An arginine on a strand of the copper chaperone PCu(A)C marks this site, with loop leucines nearby and an exposed strand edge further along. The binder is a minibinder of 64 residues. Every structure here is predicted, and every verdict on binding is inferred from those models, with nothing measured.

Target sequence: MKFLKFMAVVGFQSVMAASAWADSHGNHGQQGHHASKPMSGEMVQQMPVAENVKAENCWLRLLPGSAPSAGYFLLHNNRSESVVVVAAVADAFDDVMVHQTRHENGLSRMAMVSEVPVAAGGQLEFKPGSYHLMLEKANRPVQVGDLVEVSIVLKSNERVVASCEVKPAGTLKHSAGMSH

Starting binder: QFEMELSEEQLKKNAKAIRKIAKEVLKEQGIDESKYPTVKDQAKFLHKNFPPSELQALLKLASQ

In the starting model, that arginine, Arg61, meets binder residues Asn49, Phe50 and Glu54, where the third helix turns into the fourth. The second and third helices gather around target Leu172, while the binder's N-terminal strand pairs with the target from Gly106 to Met110. Each mutant is made from the baseline, meaning the best design so far, and all changes are in the binder.

Taken together, aspartate in place of Gln29 and valine in place of Glu54 appear to disfavor predicted binding strongly. Gln29, on the second helix, hydrogen-bonds to the backbone of target Gly170, and Glu54 forms a salt bridge with target Arg61. The shorter replacements may fall short of those partners, but the mutant cannot be placed reliably, and the blame cannot be divided.

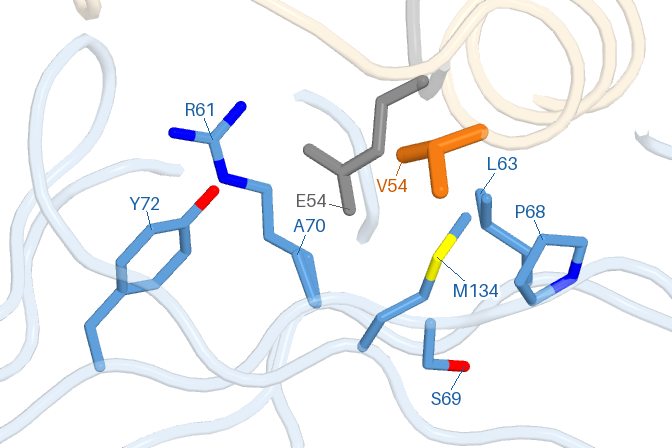
Valine in place of Glu54 near target Arg61, Leu63 and Ala70, with the old side chain gray, the new one orange and target residues blue. Throughout, dashed lines are the polar contacts of just the one model drawn; the description keeps to bonds found in a majority of the models.

It seems that glutamine in place of Asn49, when put into the baseline, is very unfavorable to predicted binding. Asn49 ends the third helix, with its backbone bonded to target Arg61, and rests against target Leu172. Glutamine keeps the amide but adds a methylene, so the fit may depend on length, though there is no trustworthy model of the new complex to check.

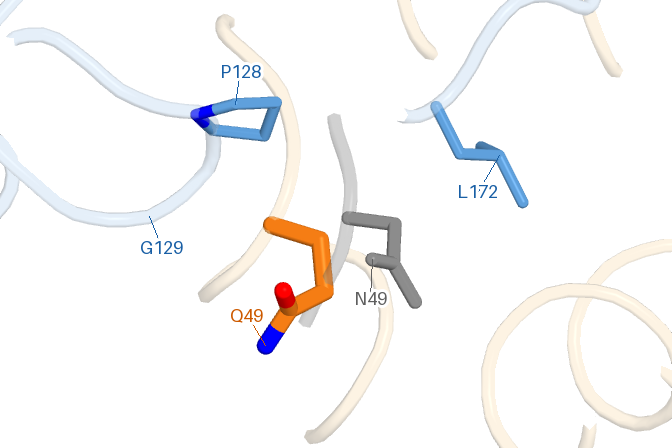
Glutamine in place of Asn49, with target Pro128, Gly129 and Leu172.

The predicted effect of threonine in place of Phe50 is strongly negative. From the loop between the third and fourth helices, the phenyl ring lies against both Arg61 and Leu172 of the target. A small, branched side chain probably cannot span that gap, and the mutant finds no well-defined position.

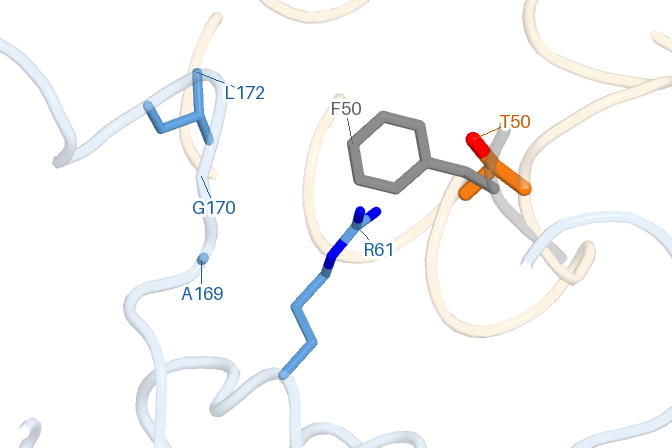
Threonine in place of Phe50, with target Arg61, Ala169 and Leu172.

As a pair, tyrosine in place of Glu54 and histidine in place of Gln64 appear to disfavor modelled binding. Tyrosine gives up the salt bridge to target Arg61 and adds a bulky ring, whereas the terminal Gln64 has no lasting contact to lose. That makes position 54 the likelier cause, although the changes are not separated and the mutant's placement is uncertain.

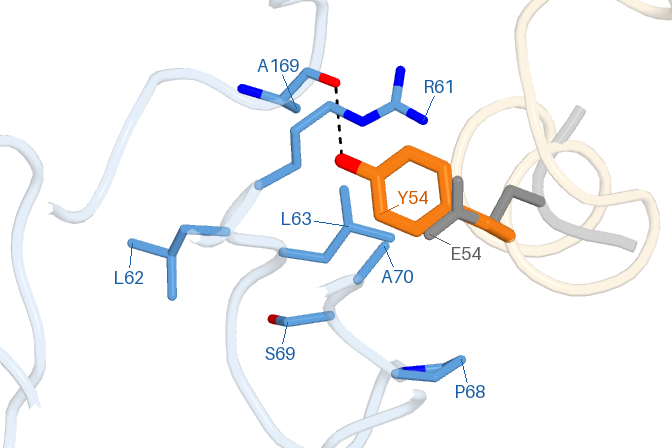
Tyrosine in place of Glu54, with target Arg61, Leu63 and Pro68.

It seems that serine in place of Val25 with tryptophan in place of Glu54 is very unfavorable to computed binding. Val25, on the second helix, offers a nonpolar surface to target Gly170 and Leu172. Serine would shrink that surface, and tryptophan may crowd the space beside target Arg61 and Leu63. Either could explain why no convincing complex emerges.

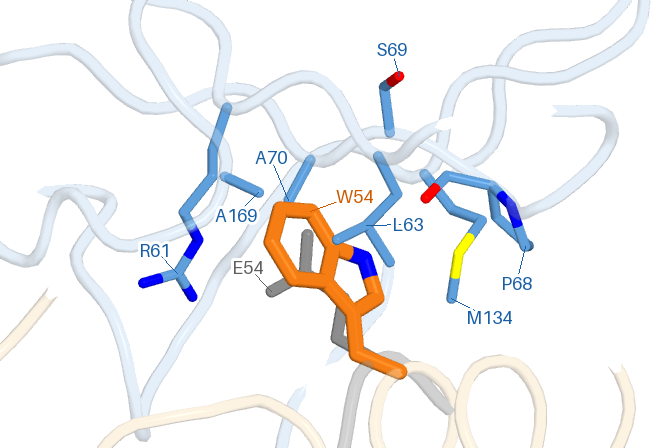
Tryptophan in place of Glu54, with target Arg61, Leu63 and Ala70.

The predicted effect of glutamine in place of Glu54 is strongly positive, and this mutant becomes the baseline. Glutamate has its salt bridge to target Arg61 and a hydrogen bond to the backbone of target Ala70. Glutamine instead hydrogen-bonds to the Arg61 side chain and to the target backbone at Arg61 and Pro68, while staying against Leu63. Binder Pro51 also gains contact with target Met134. An amide can donate hydrogen bonds to backbone carbonyls, which a carboxylate cannot, and here that seems to be worth more than the charge pair.

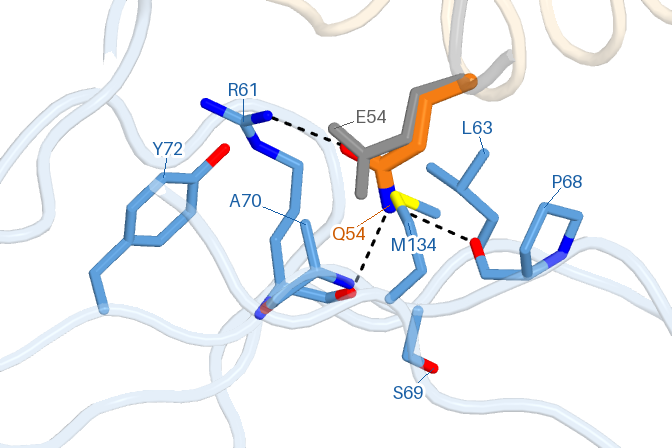
Glutamine in place of Glu54, with target Arg61, Leu63, Pro68 and Ala70.

Taken on its own, lysine in place of Phe2 appears to be neutral for predicted binding, so the baseline stands. Either residue, just ahead of the binder's strand, pairs through its backbone with target Met110 and leans on it. The main-chain bond needs no ring, and lysine's aliphatic stem presumably supplies enough packing.

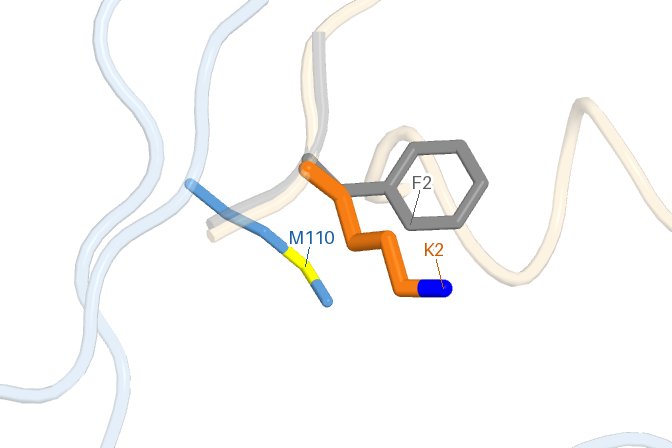
Lysine in place of Phe2, with target Met110.

It seems that glutamate in place of Phe50 is very unfavorable to modelled binding. An acid might look like a natural partner for target Arg61, but it removes the ring that covers both that arginine and target Leu172. The mutant has no dependable placement. As with threonine, the likely problem is the loss of a broad nonpolar face.

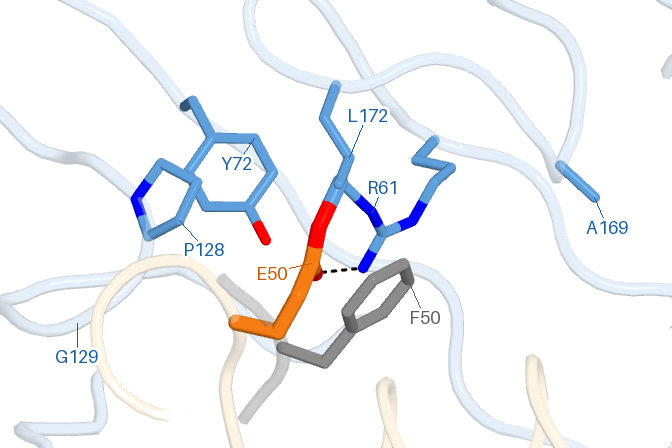
Glutamate in place of Phe50, with target Arg61, Tyr72 and Leu172.

The computed effect of valine in place of Glu5 together with serine in place of Pro51 is strongly negative. Glu5, on the strand, only grazes target Gly106 and Leu107, while Pro51 sits in the interhelical loop against target His132 and Met134. Serine would loosen that loop and offer less nonpolar surface. It is the more plausible culprit, but it is not tested alone and the new contacts are unresolved.

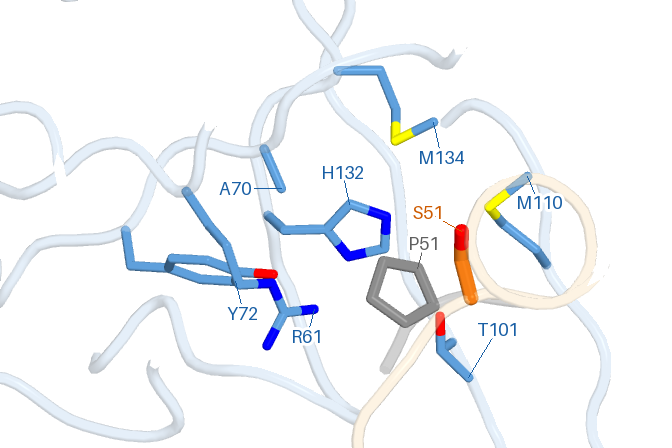
Serine in place of Pro51, with target Tyr72, His132 and Met134.

By itself, tyrosine in place of Pro51 appears to disfavor predicted binding strongly. Proline fits compactly against target His132 and Met134, and with tyrosine the binder no longer settles into a clear position. More surface is apparently no substitute for a small ring that also restrains the backbone just ahead of the fourth helix.

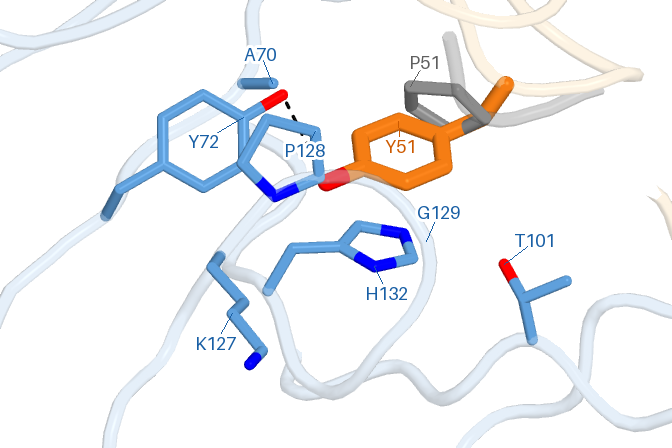
Tyrosine in place of Pro51, with target Tyr72, Gly129 and His132.

It seems that alanine in place of Gln29 is inconsequential for predicted binding, and it is not kept. The hydrogen bond to the backbone of target Gly170 goes, but alanine still touches target Leu172, and binder Glu28 picks up contact with target Pro168. Either that bond contributes little or the new packing makes up for it.

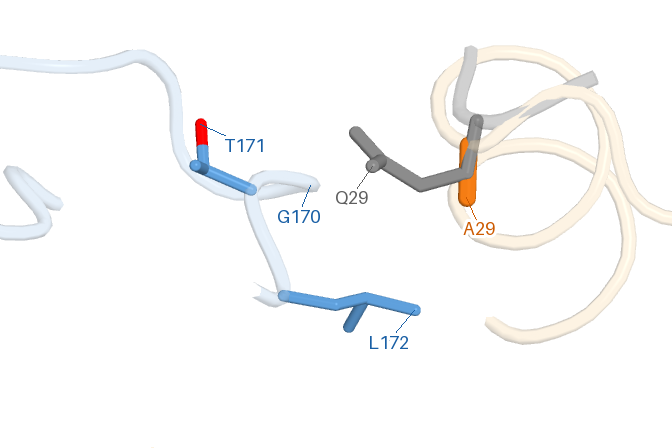
Alanine in place of Gln29, with target Gly170, Thr171 and Leu172.

The modelled effect of phenylalanine in place of Leu6 with arginine in place of Lys48 is neutral, leaving the baseline unchanged. On the strand, position 6 loses its backbone bond to target Gly106 and now only brushes it. On the third helix, position 48 keeps its backbone bond to target Gly129. Binder Ser53 leaves target Met110, while binder Glu24 and Ala62 reach target Met1 and Phe3, respectively, so losses and gains may roughly cancel.

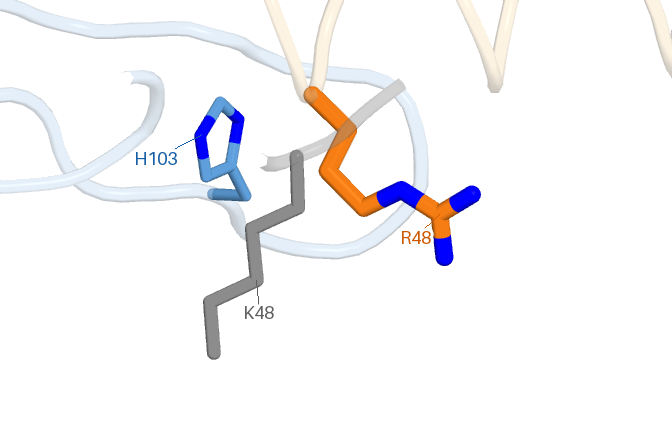
Arginine in place of Lys48, with target His103.

Taken together, serine in place of Pro51 and lysine in place of Pro52 appear to disfavor computed binding strongly. Pro51 rests on target His132 and Met134, and Pro52 starts the fourth helix against target Ser108, Arg109 and Met110. Without them, no reliable binding mode is found. Both the packing and the stiffness of the turn probably suffer, though lysine's own share is unknown, since the other mutant carrying Ser51 also fares very poorly.

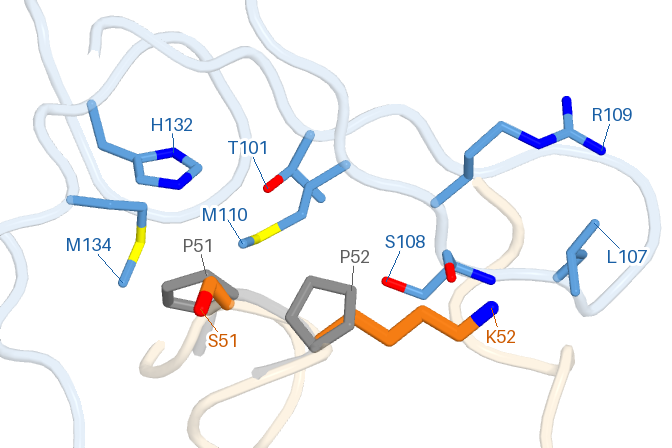
Serine and lysine in place of Pro51 and Pro52, laid onto the earlier design's pose, with target Ser108, Met110, His132 and Met134.

It seems that methionine in place of Gln1 with phenylalanine in place of Met4 is unfavorable to predicted binding. The binder's first residue moves from target Ala111 to Arg109, and position 4 keeps its strand pairing with target Ser108. Binder His47 even gains a bond to the Ser108 backbone, and binder Glu28 touches target Pro168. These contacts do not explain the decline.

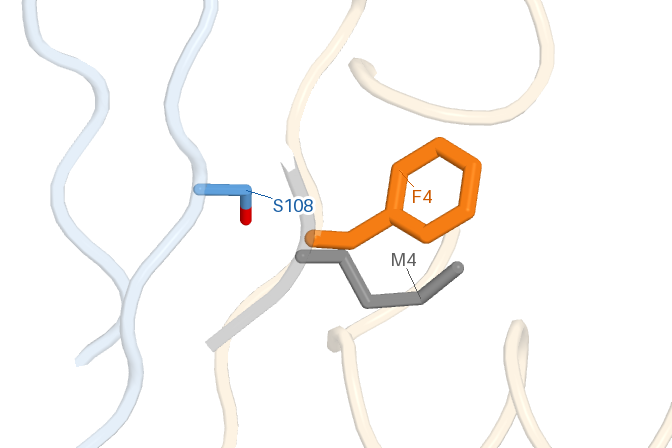
Phenylalanine in place of Met4, with target Ser108.

The predicted effect of alanine in place of Glu28 is neutral, and it is not carried forward. Glu28, on the second helix, hydrogen-bonds to the backbone of target Gly170, which alanine hardly reaches. The binder shifts, bringing its Gln29 against target Thr171. As at position 29, an individual polar contact with this target loop looks dispensable.

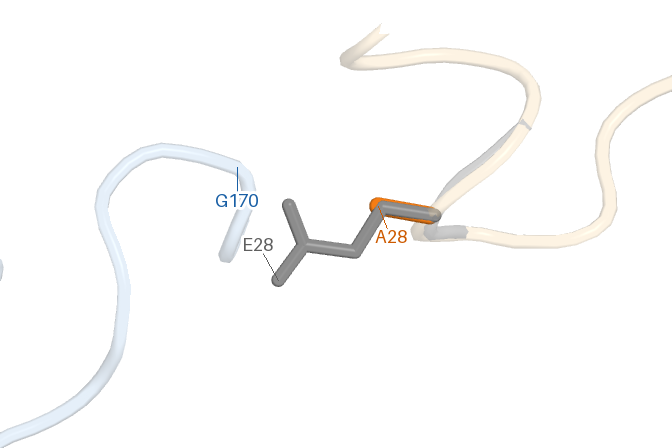
Alanine in place of Glu28 beside target Gly170, with the old binder laid onto the new pose.

Taken on its own, tyrosine in place of Phe50 appears to favor predicted binding, and it joins Gln54 in the baseline. The ring still lies against target Arg61 and Leu172, and there is now a hydrogen bond to the backbone of target Ala169, although binder Gln1 loses touch with target Ala111. Unlike threonine or glutamate, tyrosine preserves the aromatic face, and the added bond from its hydroxyl is the likely source of the gain.

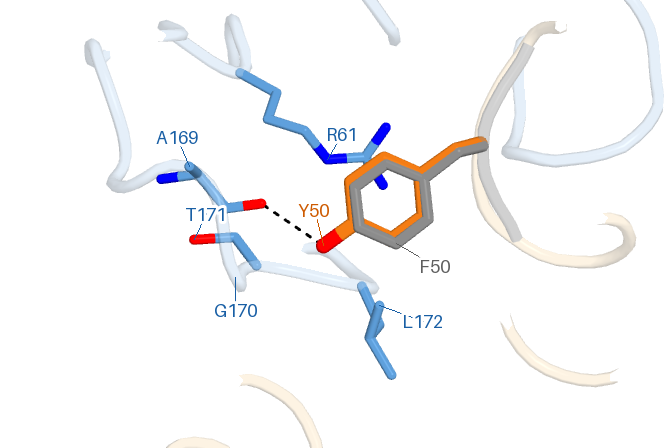
Tyrosine in place of Phe50 among target Arg61, Ala169 and Leu172, with the old binder laid onto the new pose.

It seems that methionine in place of Lys12 with arginine in place of Lys40 is favorable to modelled binding, and both are kept. These positions, on the first and third helices, make no persistent target contact before or after. Yet the binder shifts and its strand slips in register: Met4 takes over from Phe2 in pairing with the backbone of target Met110. Binder Glu5 gains a salt bridge to target Arg109, and binder Glu3 leaves target Leu107. The new register may account for the improvement, but the contacts do not show how either change brings it about.

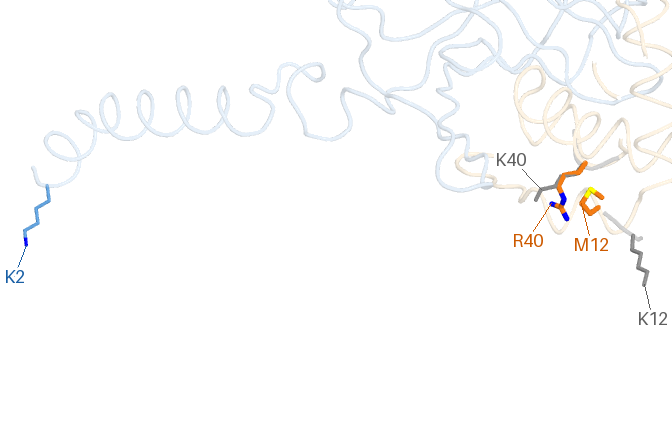
Arginine in place of Lys40 and methionine in place of Lys12, with target Lys2.

That mutant, carrying Met12, Arg40, Tyr50 and Gln54, is the best of the series. It ranks far above the start in predicted binding, and its interface is modelled with confidence.

Final binder: QFEMELSEEQLMKNAKAIRKIAKEVLKEQGIDESKYPTVRDQAKFLHKNYPPSQLQALLKLASQ

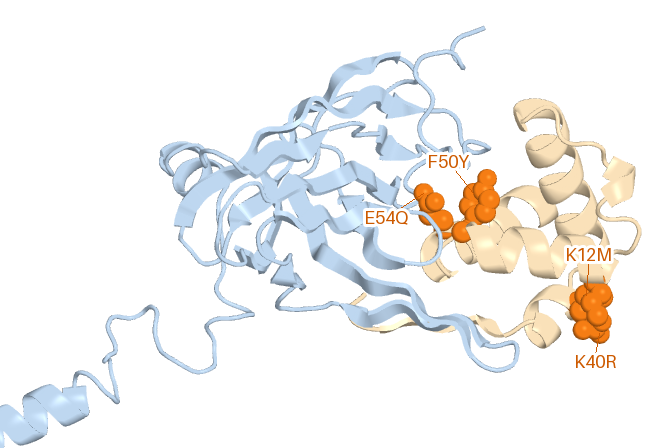
The whole final complex, with the target pale blue, the binder pale orange and side chains that differ from the start as orange spheres.

What the predictions favor most clearly is a closely fitted turn from binder positions 49 to 54. Position 54 does best with glutamine, whose neutral amide can engage both target Arg61 and the nearby backbone. Position 50 wants an aromatic ring across target Arg61 and Leu172, preferably tyrosine, which also reaches target Ala169. Asparagine is preferred at 49 and proline at 51, against target His132 and Met134. Binder Pro52 and Val25 are sensible to retain for their packing, although neither is changed alone.

The binder's strand holds the target's edge largely through its backbone, and in the best model its Glu3 and Glu5 pair with target Arg109. Positions 2, 6, 28, 29 and 48 tolerate the replacements tried, at least in the earlier strand register, while Met12 and Arg40 are favored as a pair and seem to act indirectly. The models argue against lengthening Asn49, removing the ring at 50 or replacing Pro51. Valine or a large aromatic at 54 also looks unpromising, though each is seen only alongside another change.